Antibody edits and predicted binding to RsfS

The target is RsfS from Erysipelothrix, a ribosomal silencing factor.

Target sequence: MELLELIKKTMEDKKAHDVVVVDFKNTSPICDYFVICDASNARQVNAISEAIDEAVSKQGYAIRRSDSKTDSPWILLDAGDVVAHVFLTEERQRYNLEKLYAEYISQ

Starting antibody Fv: VH: QVQLQQSGPRLVRPSQTLSLTCAISGDSINSGWALWSWIRQSPSRGLEWLGRTSARRPGANDYAVSVKSRITVNPDTSRNQFTLQLNSVTPEDTALYYCARNPGGLFSPVISYFAYWGQGTLVTVSS VL: QSALTQPASVSGSPGQSITISCTGTSSDGGFIGFVNWYQQHPDKAPKVLLYEDYKRPSGVSSRFSGSKSGNTASLTISGLQAEDQADYHCSSQILNNTIVFGGGTKLTVL

The predicted pose of the binder on its target:
Amino acid sequence: MELLELIKKTMEDKKAHDVVVVDFKNTSPICDYFVICDASNARQVNAISEAIDEAVSKQGYAIRRSDSKTDSPWILLDAGDVVAHVFLTEERQRYNLEKLYAEYISQ
Amino acid sequence: QVQLQQSGPRLVRPSQTLSLTCAISGDSINSGWALWSWIRQSPSRGLEWLGRTSARRPGANDYAVSVKSRITVNPDTSRNQFTLQLNSVTPEDTALYYCARNPGGLFSPVISYFAYWGQGTLVTVSS
Amino acid sequence: QSALTQPASVSGSPGQSITISCTGTSSDGGFIGFVNWYQQHPDKAPKVLLYEDYKRPSGVSSRFSGSKSGNTASLTISGLQAEDQADYHCSSQILNNTIVFGGGTKLTVL
């Protein structure tokens, strides 16, 4: 799973908090995976998002980030089969996607 | 502008299959991250989401637990439409049926609100 | 399955503000995901007012606002007008990509 591991590694290299993978096991009409992380401030959220965009694009994959060009508390990066979520910490807690998709999270 | 036009029989006998069609204009069923849903409304249960499909991932549908043993939602890309089949209906399936779509933009893989709705089809299940 | 609980009815006079609540009642401690709000006039399909708890689609008046705290979401209508008389539904995504609606709230403008 080259795309998933690339995104996950990019988040880890940029020191994103608490990287979590949601694996839909091919049951979702949306995508195969969510990859979720957070950061302490908006500059870090944007920096992680830019790193993902750059890394994925350099490998030749199509990727689009949300049209949030300012200090967004949540950036979504759509790489087709993998969708990355980069949150401010408080915003991650508010949306609580991990609880919503707990059945798809191993560990 | 996206428009959803519904068609199908308005009277169905118990034990038969309820079948409805939603024709799409102003966009393609394959557009972006569009998810195509059926929702029904009755006085006793209010609005009830039944299920959704994607033309991008046919066969990987989400269905409500209450109907998942009886429901099929299929995209038809050649006709730019999608269908509902609900098997083994009872009078409790009497409702106003809507088709609906998410907003279809970049946030559509996560955001599940229904931006576009069909006109509604009242289906009566009775002898 | 998990239900979203709304008051059956609310009323207000023109110019007032009113609030409609939507509370998760699931066995998961009432957890709810993103909350969306719909307005429905008689014989019409629902129309989205708010999504992602508080965001307004283009064309929706700023008189409609939303919030969420814990497992309770709120829709507030300020400057109440006669045309606001309608049914209001909340919805949310719960486990397994399942979408649920609240029972609906009938708003009467006095």

The site spans a loop from N26 to D32, a strand surface around W74, L76 and D78, and a partly helical stretch from R94 to Y104. Binder residues are marked VH or VL and numbered sequentially along each chain; unmarked residues are the target's. All structures and outcomes here are computed predictions, and real binding may differ. Each candidate is compared with the baseline, the best design so far.

What do VL D28W/E52L/N96I do?

Result: Predicted affinity is about the same, and the baseline stays. VL I96, in CDR-L3, finds hydrophobic partners in target F24 and Y101, while VL W28 and VL L52 contribute little contact. VL Q93 loses its packing with L100, possibly offsetting the gain.

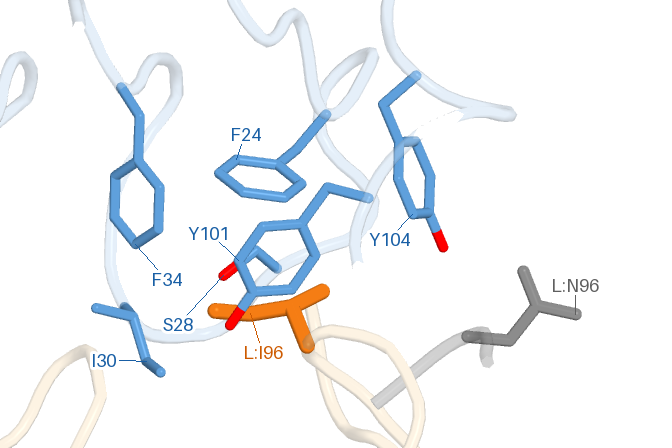
VL N96I is overlaid near target F24 and Y101, with the old side chain gray, the new one orange and target residues blue. Only one of the repeated predictions is pictured each time, with dashes for its possible hydrogen bonds; only those that persist from model to model count as bonds in the text.

How does VH R56S/L106F fare?

Result: Little change in affinity is expected, so neither edit is kept. VH S56 gives up a hydrogen bond to the G80 backbone, while the larger VH F106 in CDR-H3 adds L76 to the leucine's contacts. The two effects may cancel.

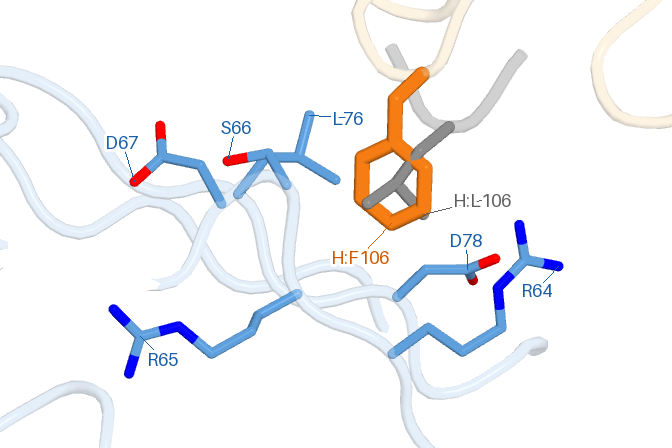
VH L106F is shown with target R64, R65, S66, L76 and D78.

What about VH L35V/R57N?

Result: Modelled affinity holds roughly level, and the baseline is unchanged. VH V35 withdraws from P29 and only grazes I30. In CDR-H2, VH N57 trades salt bridges with D32 and D81 for hydrogen bonds to the S28 and P29 backbone, which may compensate.

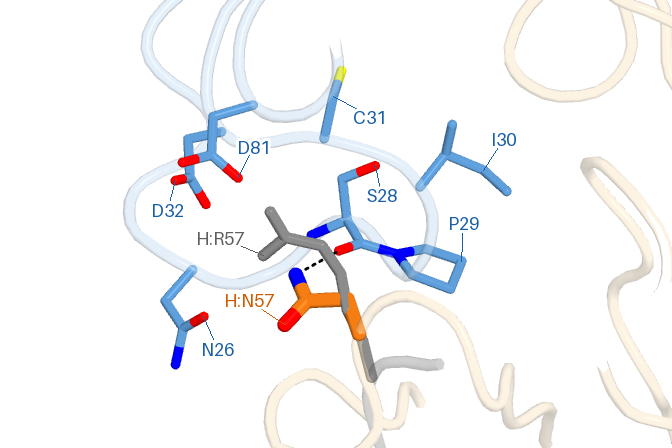
VH R57N appears beside target S28, P29, D32 and D81.

What follows from VH R52Y/S54M/A60V?

Result: These edits are expected to reduce affinity and are dropped. VH V60 reaches I30, but VH M54 loses P29 and VH Y52 finds no lasting partner. The binder shifts, suggesting that CDR-H2 accommodates this combination poorly against the target loop.

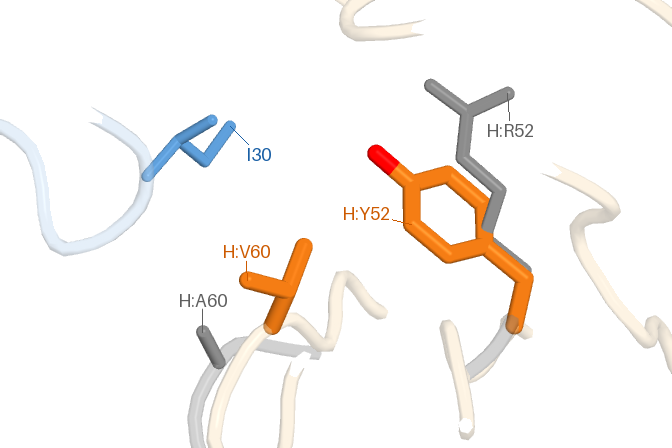
VH A60V and VH R52Y are overlaid near target I30.

How does VH L35G with VL E52D compare?

Result: Affinity is predicted to be similar, leaving the baseline in place. VL D52, in CDR-L2, forms a salt bridge with R94 and a hydrogen bond with Y95. Without a side chain, VH G35 loses P29 and I30, perhaps balancing that gain.

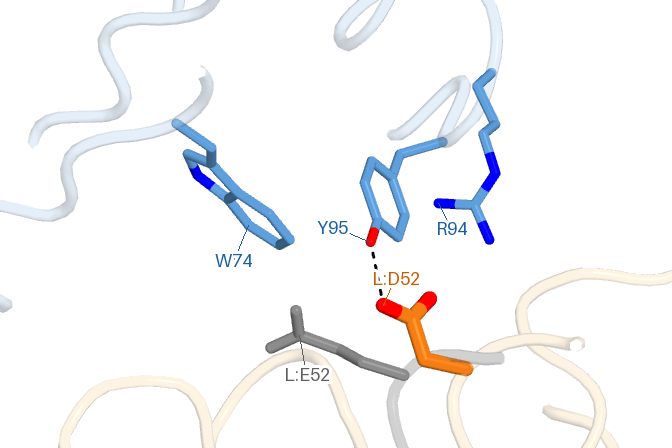
VL E52D is drawn with target W74, R94 and Y95.

What is the effect of VH A60M/F107R?

Result: The pair is expected to enhance affinity and joins the baseline. Where VH F107 rested against S66, arginine forms a salt bridge with D67, hydrogen bonds to S72 and the W74 backbone, and lies against W74. Its long, charged side chain seems suited to this mixed polar and aromatic patch. VH M60 also reaches N26, so either edit could be responsible.

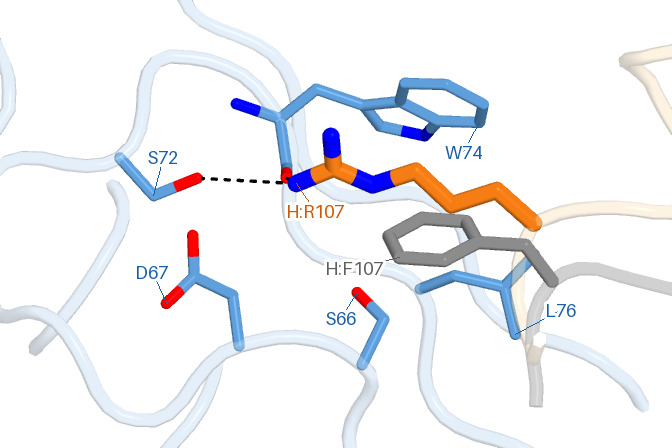
VH F107R is shown among target S66, D67, S72 and W74.

What happens with VH L35V/R57W?

Result: A large loss of affinity is predicted, and the baseline stays. No reliable binding position emerges, so new contacts cannot be read. Since VH L35V was tolerated earlier, the likelier cause is bulky, neutral tryptophan replacing the arginine that paired with D32 and D81.

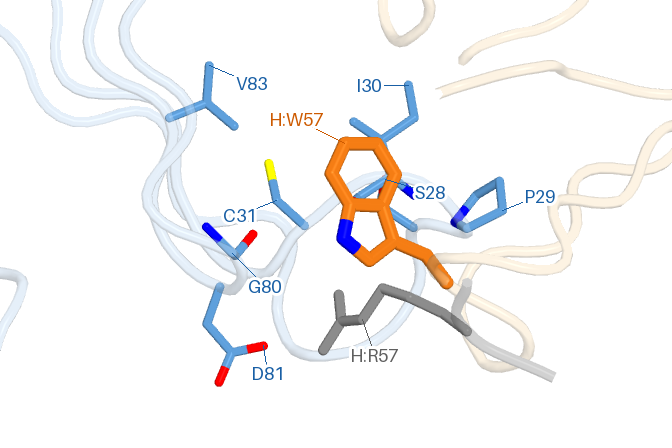
VH R57W is laid onto the earlier pose near target P29, I30 and D81.

And VL F31D/Q93W?

Result: This candidate is expected to reduce affinity and is set aside. VL D31 gains a salt bridge with K99 but gives up the ring's packing against K99 and L100. VL W93 keeps L100 and loses the hydrogen bond to Y101. The new charge pair apparently cannot repay those losses.

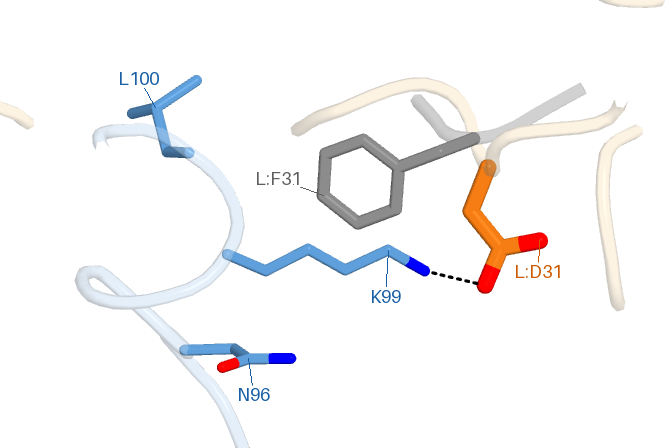
VL F31D appears with target N96, K99 and L100.

What comes of VH S54K/R56K with VL F31S?

Result: Predicted affinity falls sharply, and none is kept. The binder cannot be placed with confidence, leaving the cause uncertain. In the baseline, VH S54 bonds to the P29 backbone, VH R56 to D78 and the I30 and G80 backbone, and VL F31 covers K99 and L100. Disturbing both ends of the site may be too much.

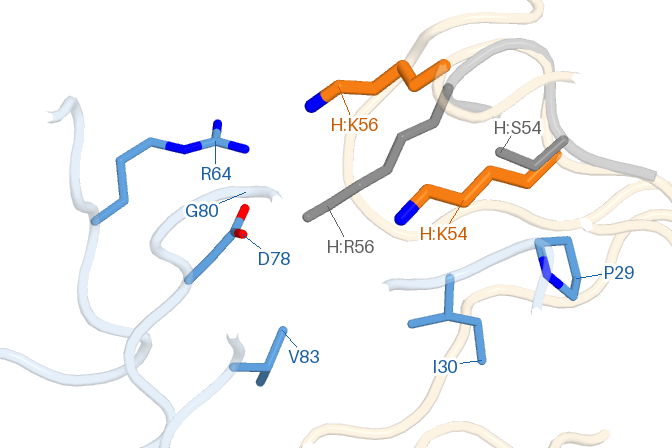
VH S54K/R56K is laid onto the earlier pose near target P29, I30, D78 and G80.

How does VH W33T with VL F34P perform?

Result: Together they are expected to enhance affinity, and both carry forward. VH T33 loses the tryptophan's contacts with I30, D78 and V83, while VL P34 keeps Y95 but not R94. Elsewhere, VH V110 gains target F34 and H85, and VH L106 gains D78. CDR-H3 may settle better, but the contacts at the edited positions do not explain the improvement.

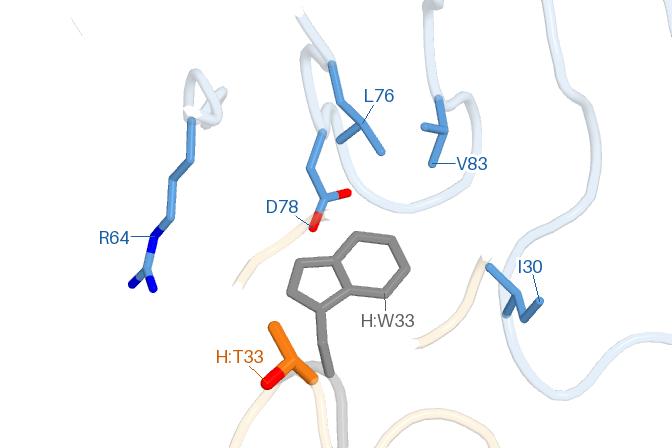
VH W33T is drawn beside target I30, D78 and V83.

What does VL Q93E/N96D change?

Result: It is expected to reduce affinity greatly, so the baseline stands. VL N96 hydrogen bonded to E103, whereas aspartate puts a like charge beside it. VL E93 also loses the bond to Y101. Charge repulsion and lost hydrogen bonds are plausible causes.

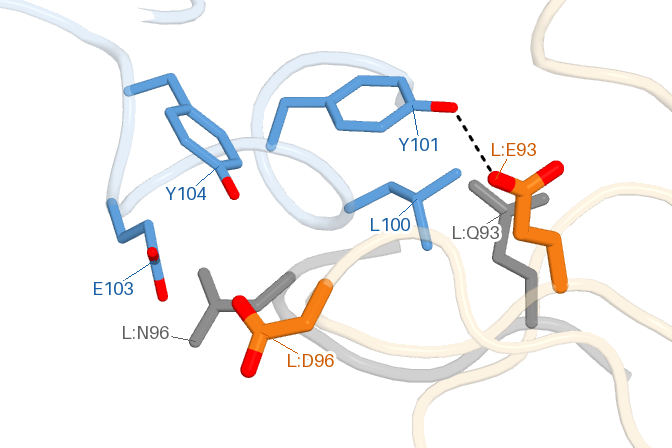
VL Q93E/N96D is shown with target L100, Y101 and E103.

Where does VH R57N/I111V lead?

Result: Modelled affinity drops steeply, and the pair is discarded. VH N57 loses the salt bridges with D32 and D81, the shorter VH V111 loses most of its contact with W74, Y95 and L97, and the binder moves. VH R57N was tolerated earlier, so the valine or the altered baseline probably matters.

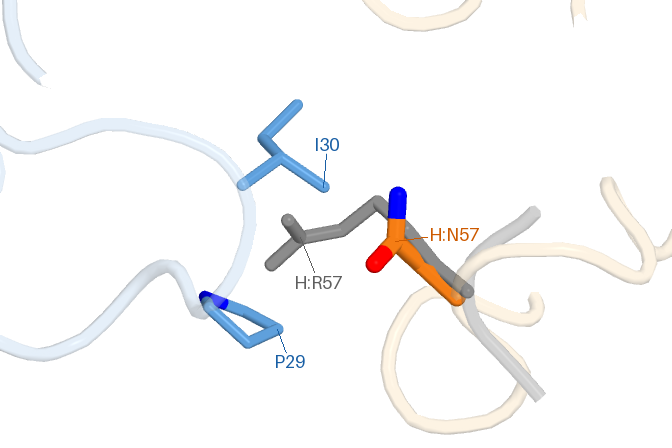
VH R57N is overlaid near target P29 and I30.

What about VL L95S/N96G?

Result: These edits are expected to enhance affinity and enter the baseline. VL S95 releases K99, and VL G96 loses E103 while keeping its backbone hydrogen bond with L100. VL D28 now pairs with K99, and VL N97 bonds to Y104. Smaller CDR-L3 residues may let these neighbours engage.

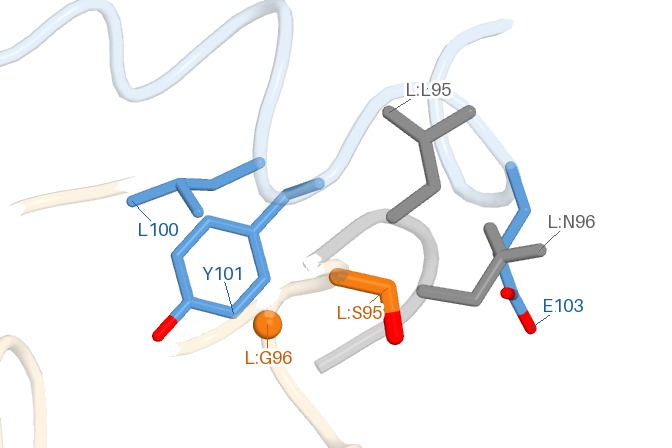
VL L95S/N96G is overlaid near target L100, Y101 and E103.

How does VH T33W/M60A fare?

Result: Restoring these starting residues is expected to reduce affinity, and the baseline holds. VH W33 regains its hydrogen bond to D78, but VH A60 only brushes N26, T27 and S28, where methionine packed. That loss may outweigh the gain, though the salt bridge from VL D28 to K99 also disappears.

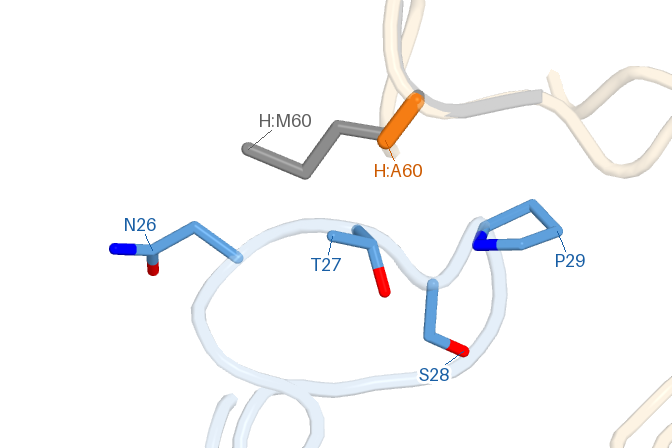
VH M60A appears beside target N26, T27, S28 and P29.

What happens with VH T33W/P109A/S112P?

Result: The combination is expected to enhance affinity and becomes the baseline. VH W33 lies against I30 and bonds to D78, while VH A109 eases away from I30, possibly making room. VH P112 has no stable target contact but may shape CDR-H3. No edit can be credited alone.

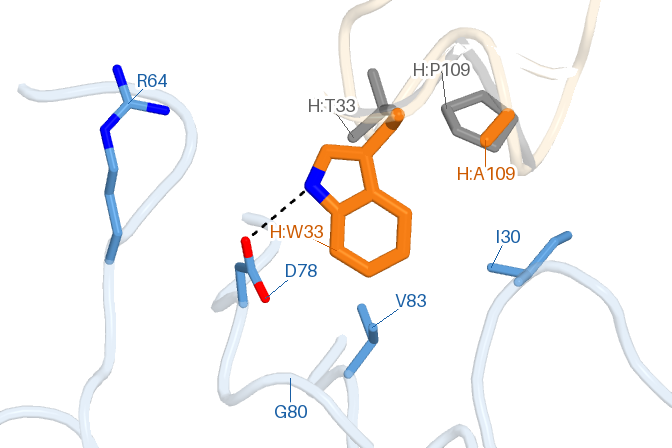
VH T33W/P109A is drawn with target I30, R64 and D78.

This candidate is the best overall, with predicted affinity far above the start. It carries VH A60M/F107R/P109A/S112P and VL F34P/L95S/N96G.

Final sequence: VH: QVQLQQSGPRLVRPSQTLSLTCAISGDSINSGWALWSWIRQSPSRGLEWLGRTSARRPGMNDYAVSVKSRITVNPDTSRNQFTLQLNSVTPEDTALYYCARNPGGLRSAVIPYFAYWGQGTLVTVSS VL: QSALTQPASVSGSPGQSITISCTGTSSDGGFIGPVNWYQQHPDKAPKVLLYEDYKRPSGVSSRFSGSKSGNTASLTISGLQAEDQADYHCSSQISGNTIVFGGGTKLTVL

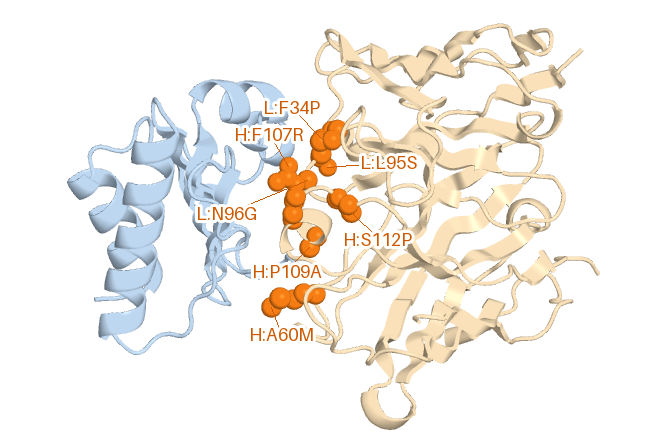
The whole final complex shows the target in pale blue, the binder in pale orange and side chains that differ from the start as orange spheres.

What does this target want from a binder? Along the N26 to D32 loop, the predictions favor a long side chain such as VH M60, with VH R57 reaching acidic D32 and D81. Over the strands they favor VH R107 against W74, flanked by hydrophobic VH L106, VH V110 and VH I111. VH W33 can bond to D78, though its value depends on accompanying edits. From R94 to Y104, they favor acidic VL D53 and VL D28 opposite R94 and K99, aromatic VL F31 on L100, and small residues at VL 95 and 96.

The predictions disfavor combinations that place acid beside E103, crowd CDR-H2 with larger side chains, remove the VL F31 ring or shorten VH R57 and VH I111 together. Each preference is inferred from edits made in groups.